# Mutational analysis of a minibinder against an OmpR/PhoB-type domain-containing protein

The target is an OmpR/PhoB-type domain-containing protein from Sphingomonadales.

Target sequence: MLSNHNFIPDVTACFCPNCGCNLRESERLAYGNIVIDERGDLWFEGQPLLLTRCQHLIVEALVRAKGRGLTRSFLATIIGGEIYDQTISKYIQRARDSFRHIEPGFDQITSLRGFGAYRWECRTSL

Starting binder sequence: NSDDEDLADLLRFMIRVMKRRLGLPAGAPVSVEAAMQFFKDKDFNPGESPEFIERILAEVLAQ

Predicted structure:
Amino acid sequence: MLSNHNFIPDVTACFCPNCGCNLRESERLAYGNIVIDERGDLWFEGQPLLLTRCQHLIVEALVRAKGRGLTRSFLATIIGGEIYDQTISKYIQRARDSFRHIEPGFDQITSLRGFGAYRWECRTSL
Amino acid sequence: NSDDEDLADLLRFMIRVMKRRLGLPAGAPVSVEAAMQFFKDKDFNPGESPEFIERILAEVLAQ
């Protein structure tokens, strides 16, 4: 194994000593069994998750919403705003399929029937 | 509080999306008013009240 993926979250701000910019991985998020790293890459159960651009943006939005339901309209805006509702459901299903290559029992993207929305369900690592 | 921090994380992501959609560089300054107008124009709403969004957005953009 070429890298160690034991992510111990440290949400403390990091500052550049030259300019004082906050270098905190404000984009880094560890949320149960999923991590969005400093480069924006997704790690599920400690393994890299490879998604197309639209799938990646949708999953990142759902994870950063931390269980808040996001409508298909909101997700369409995330990926470009030119997407019909039925296309969002296709991207969601493709994302689920990709997760299931790592964990066949994956169930962490929930459809909120009646609201036209989706949410991420937090789970601990197994 | 943790609700404020959770919304702040989501709003930082939404601002990044907005800048990309508008062709702005990642470091480009954005006013609260411009961001709120974009969110309204695109129906880009995380399901919170406009008053709560605006308050946390002001904190996010001041950083």

All structures and effects on binding described here are computed, not measured.

## Helix 1 beside target Ala65 and Lys66

The first design, D6Y/L10I/R12W, is expected to be a weaker binder than the starting sequence, which remains the incumbent. In the incumbent's first helix, Asp6 forms a salt bridge with target Lys66, Leu10 rests against target Ala65, and Arg12 makes no consistent contact. Tyrosine removes the bridging charge, but the mutant cannot be placed reliably on the target, and the three effects cannot be separated.

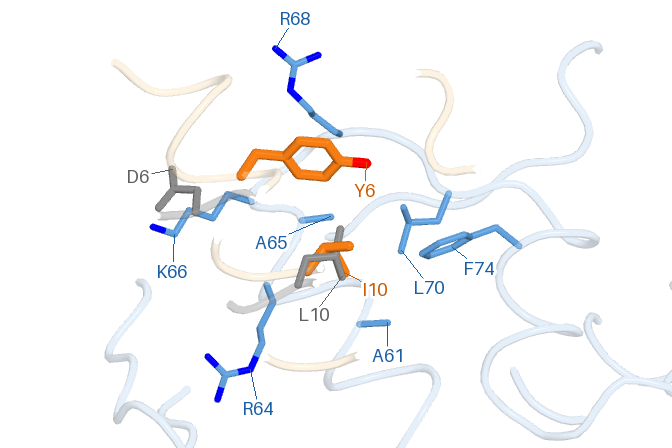
Binder mutations D6Y/L10I near target Ala65 and Lys66, with old side chains in gray, new ones in orange and target residues in blue. The close-ups each come from a single predicted structure, whose polar contacts are dashed; the discussion ignores those that don't recur across predictions.

L10F alone is predicted to be deleterious. An aromatic ring replaces the binder leucine that meets target Ala65, and no dependable binding mode emerges. The rigid ring may fit this site less well than an aliphatic side chain.

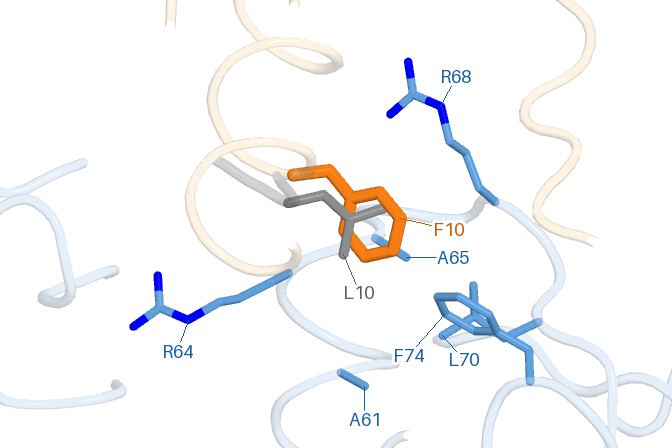
Binder mutation L10F with target Ala61, Arg64, Ala65 and Phe74.

L10W is also expected to hurt. The modelled position of the binder is uncertain, so the indole has no assignable contacts. Together with the phenylalanine result, this suggests that extra hydrophobic bulk is poorly accommodated opposite target Ala65.

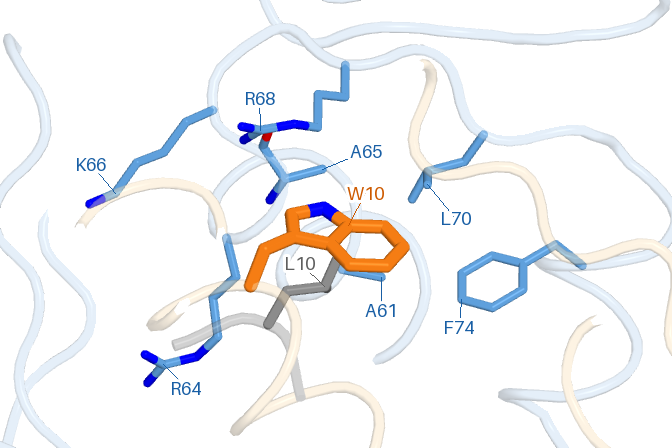
Binder mutation L10W beside target Arg64, Ala65, Leu70 and Phe74.

## The loop after helix 2 and neighboring helical contacts

N45A gives a poorer predicted binder than the incumbent. Binder Asn45 lies in a loop and only grazes target Phe74, while the alanine design has no well-defined placement. So marginal a contact does not explain the loss.

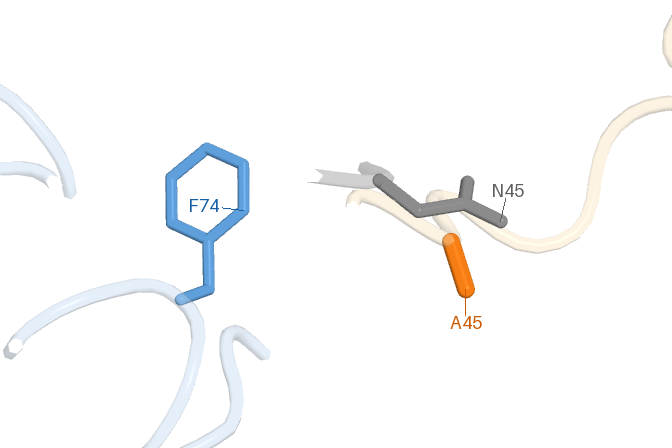
Binder mutation N45A, superimposed on the incumbent's pose, near target Phe74.

The combination L10P/F44H/N45V is predicted to destabilize the complex. Proline may distort helix 1 where it meets target Ala65. Histidine puts a more polar ring in place of binder Phe44, which nestles against target Phe74, Thr77 and Ile78. Either could matter, but the mutant's geometry is unresolved and no single mutation can be blamed.

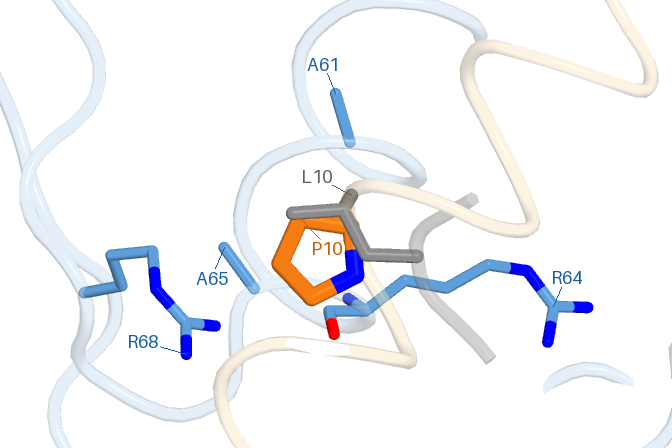
Binder mutation L10P, overlaid on the incumbent's pose, with target Ala61, Arg64 and Ala65.

K42Q/N45D/I56V is expected to be a weaker binder. Binder Lys42, in helix 2, hydrogen-bonds to target Thr77 through its own backbone, which glutamine could in principle also do. Binder Asn45 is peripheral, and Ile56 in helix 3 has no persistent contact with the target. With no trustworthy model of the new complex, the cause remains open.

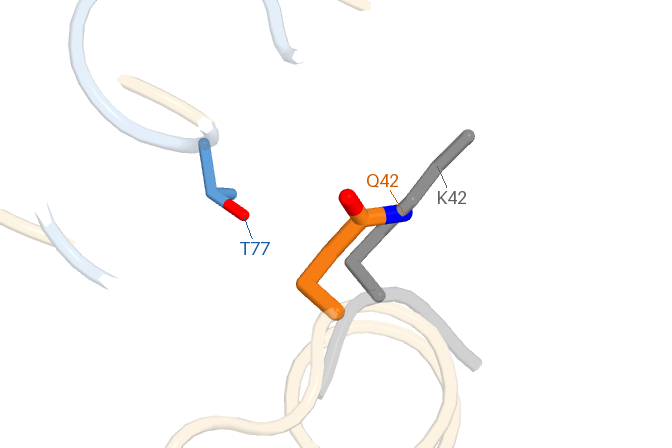
Binder mutation K42Q, placed on the incumbent's pose, beside target Thr77.

## The charged and hydrophobic faces of helix 1

D6Q/R16H/K42H is predicted to be deleterious. In the incumbent, Asp6 pairs with target Lys66, and Arg16 pairs with target Glu60 while lying near the like charge of target Arg64. Largely neutral replacements would give up both salt bridges, perhaps outweighing any relief of repulsion, although the mutant's own contacts cannot be established.

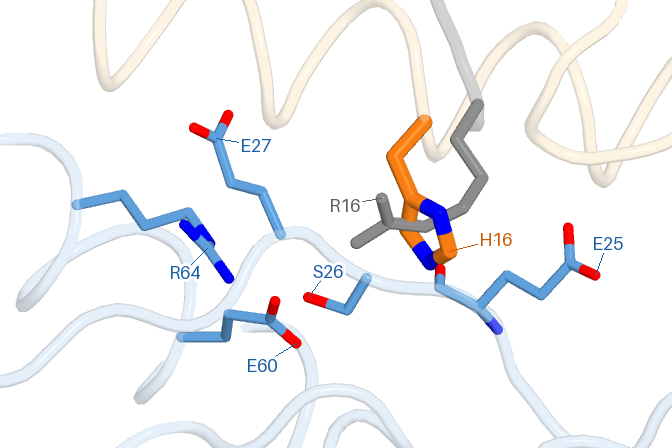
Binder mutation R16H with target Glu27, Glu60 and Arg64.

The conservative mutation D6E is expected to hurt. Binder Asp6 both lies against target Lys66 and pairs with its charge. Glutamate keeps the carboxylate, yet the design finds no convincing orientation. Charge alone therefore seems insufficient, and the shorter reach of aspartate may matter.

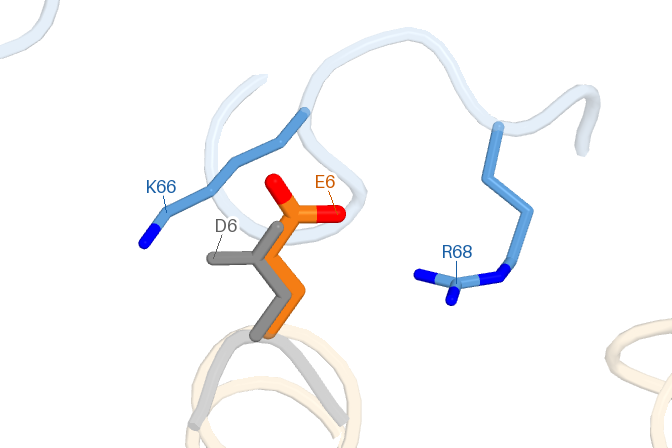
Binder mutation D6E, superimposed on the incumbent's pose, near target Lys66 and Arg68.

R12S/R21N/K42S is a poorer predicted binder. Binder Arg21 donates a hydrogen bond to the backbone of target Thr77 and lies over target Gly80, and asparagine is probably too short to do the same. The design also loses two other positive charges and has no secure placement, so this explanation is tentative.

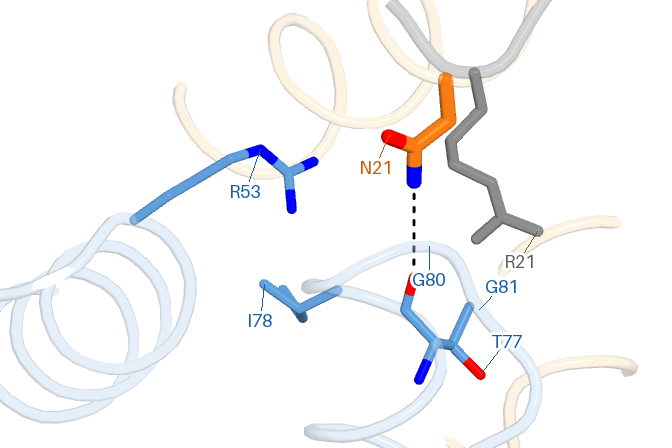
Binder mutation R21N near target Thr77, Ile78 and Gly80.

D9Y is predicted to destabilize the complex. Binder Asp9, one helical turn from Asp6, shares the pairing with target Lys66. The tyrosine's contacts are uncertain, but a bulky neutral ring cannot form that salt bridge, which plausibly accounts for the result.

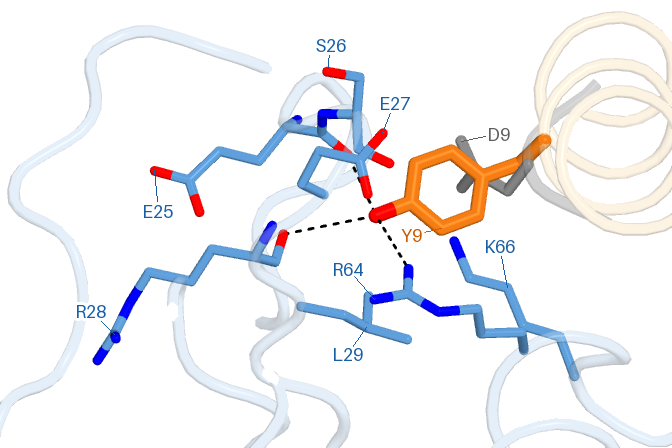
Binder mutation D9Y with target Glu27, Arg64 and Lys66.

The charge reversal D6K is expected to give a weaker binder. It replaces the acidic partner of target Lys66 with another lysine, and no reliable complex is obtained. Repulsion may contribute, although designs with neutral or longer acidic residues here also fall behind, pointing to a preference for aspartate itself.

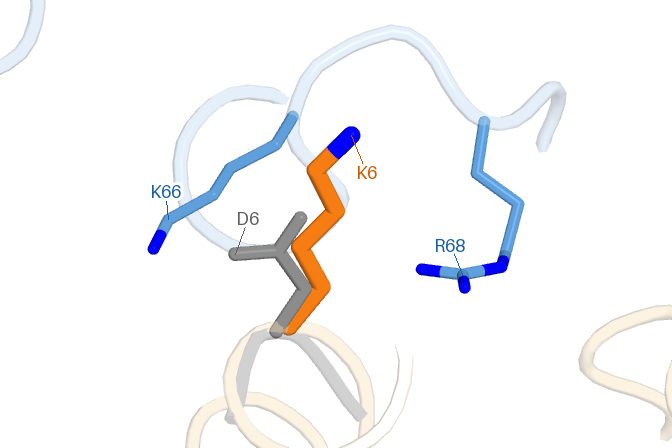
Binder mutation D6K, overlaid on the incumbent's pose, beside target Lys66 and Arg68.

L10Q/F13W/R16Q is predicted to be deleterious. Binder Phe13 sits among target Glu60, Ala61, Arg64 and Ile78, where tryptophan may be too large. The glutamines also bring polarity opposite target Ala65 and remove the charge that pairs with target Glu60. The mutant's binding mode is undetermined, and these effects are confounded.

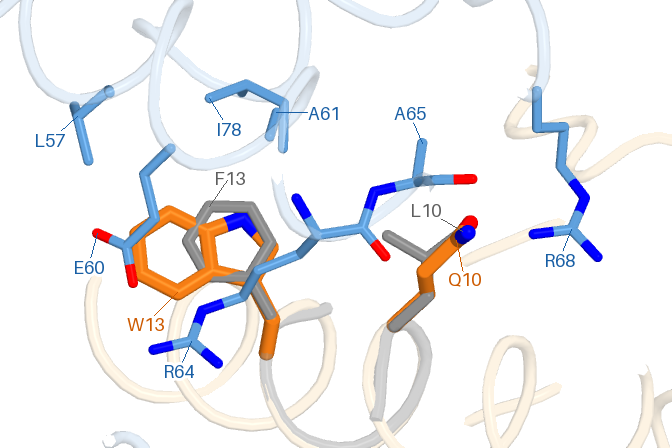
Binder mutations L10Q/F13W, placed on the incumbent's pose, with target Glu60, Ala61, Ala65 and Ile78.

S2P/D3S/M14I is predicted to be strongly beneficial and becomes the incumbent, so all three mutations are carried forward. Binder positions 2 and 3, previously without lasting contacts, now brush target Arg68, and binder Ile14 meets target Phe74 as methionine did. The binder also shifts: its Val17 gains contact with target Leu57, its Met18 and Phe38 settle against target Thr77, and its Phe13 leaves target Ile78.

The branched, less flexible isoleucine may seat the helices better on this largely hydrophobic surface, and proline may favor the start of helix 1. The mutations arrive together, however, so none can take the credit alone.

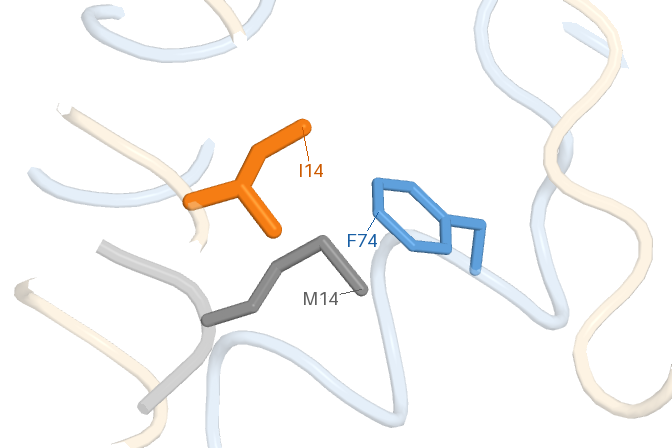
Binder mutation M14I against target Phe74.

## The surface around target Thr71 and Phe74

On the new incumbent, D43L is predicted to destabilize the complex greatly. Binder Asp43, in the loop, lies against target Thr71 and hydrogen-bonds to it through its own backbone. Leucine instead contacts target Arg68 and Phe74, and the binder moves. Its Asn45 reaches target Arg68, but its Val17, Met18 and Phe44 lose target Leu57, Thr77 and Leu70, respectively. The new local packing appears to come at the expense of the wider interface.

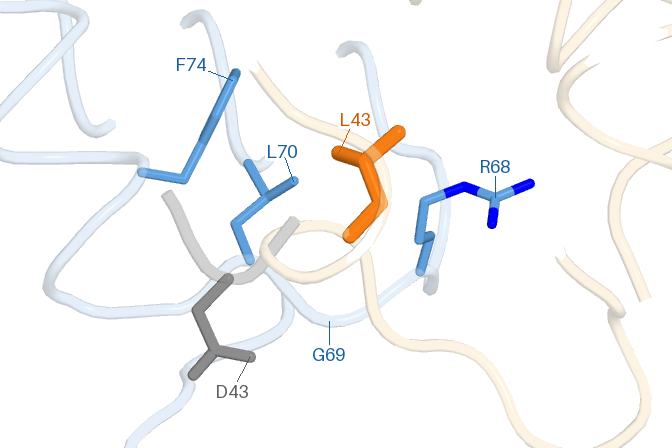
Binder mutation D43L, with the incumbent superimposed on the new pose, near target Arg68, Leu70 and Phe74.

F39A is a far poorer predicted binder. Binder Phe39, in helix 2, makes only glancing contact with target Phe74, yet the alanine design cannot be positioned with confidence. Direct contacts do not explain so large an effect; the ring may instead support the binder's own fold.

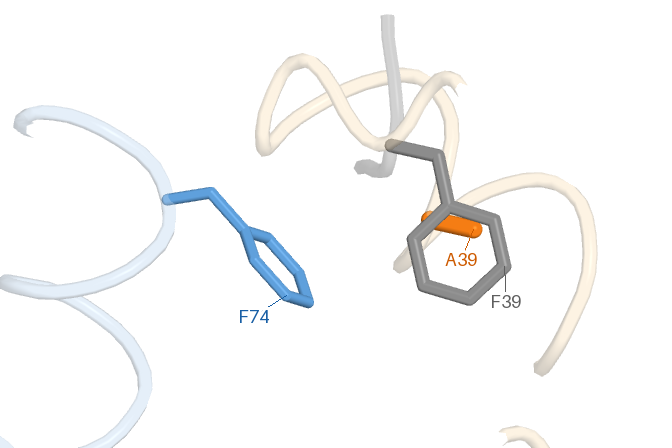
Binder mutation F39A near target Phe74.

F13Y/I14M/G27D is expected to hurt substantially. Tyrosine adds a hydroxyl where binder Phe13 fits against target Glu60, Ala61 and Arg64, and methionine returns opposite target Phe74. Binder Gly27 lies in a loop with no regular target contact. The resulting complex is poorly defined. The outcome is consistent with a role for binder Ile14, but a buried hydroxyl or a strained loop could also explain it.

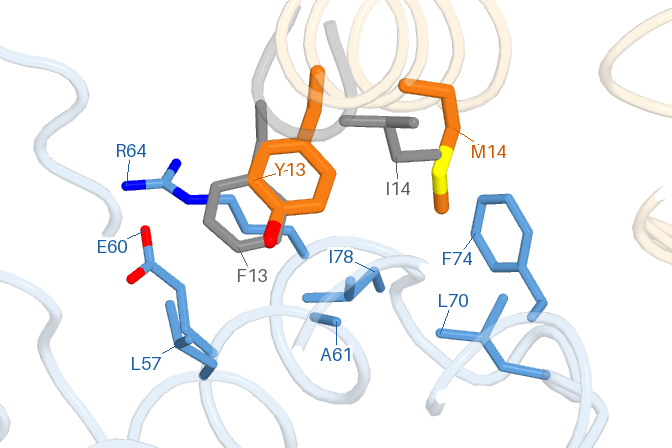
Binder mutations F13Y/I14M with target Glu60, Ala61, Arg64 and Phe74.

N45A, now made on the S2P/D3S/M14I background, is predicted to be beneficial and is retained. Both asparagine and alanine merely skim target Gly69, so the contacts offer no explanation. The same mutation is expected to hurt the starting binder, where this residue lies by target Phe74, which suggests that its effect depends on how the binder is seated.

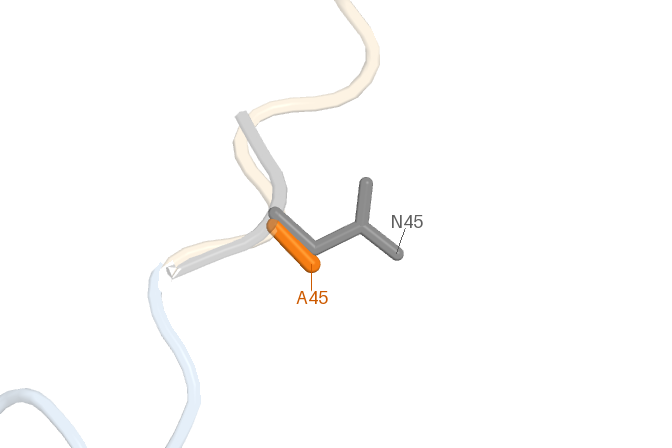
Binder mutation N45A, with no target residue near enough to be shown.

## The interface as a whole

The best design carries S2P/D3S/M14I/N45A, has a confidently modelled interface and is expected to be a much stronger binder than the starting sequence.

Final binder sequence: NPSDEDLADLLRFIIRVMKRRLGLPAGAPVSVEAAMQFFKDKDFAPGESPEFIERILAEVLAQ

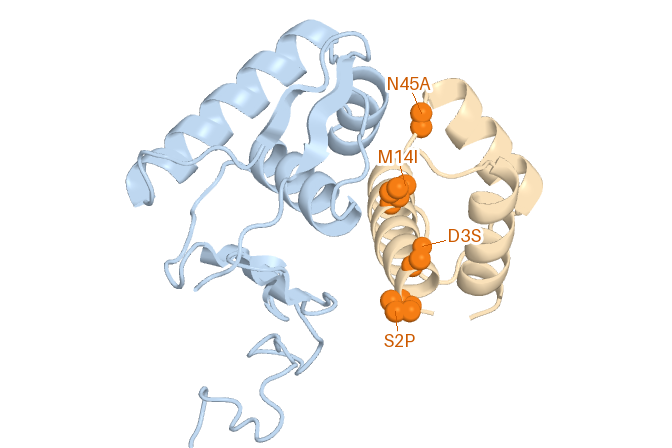
The final complex, with the target in pale blue, the binder in pale orange and side chains that differ from the start as orange spheres.

The predictions favor a hydrophobic stripe along binder helix 1: Leu10 against target Arg64 and Ala65, Phe13 against target Glu60, Ala61 and Arg64, Ile14 against target Phe74 and Ile78, and Val17 against target Ile78. Binder Met18, Phe38 and Lys42 close around target Thr77, while binder Phe44 covers target Leu70 and Phe74. Of these positions, only 10 is mutated singly, so the other assignments rest on modelled contacts and combined mutations.

Polar contacts border this core. The models favor a short acidic side chain at binder position 6 for target Lys66, an acid at position 9, which pairs with target Arg64 in the final complex, and aspartate over leucine at position 43 beside target Thr71. Binder Arg21 reaches the backbone of target Thr77, and binder Arg12 and Glu48 form salt bridges with target Glu27 and Arg68, respectively.

In the binder, the predictions argue against aromatic residues at position 10, replacing Asp6, placing tyrosine at position 9 or leucine at 43, and truncating Phe39 merely because it has little target contact. They favor Pro2, Ser3 and Ile14 as a set, and Ala45 only once that set is in place.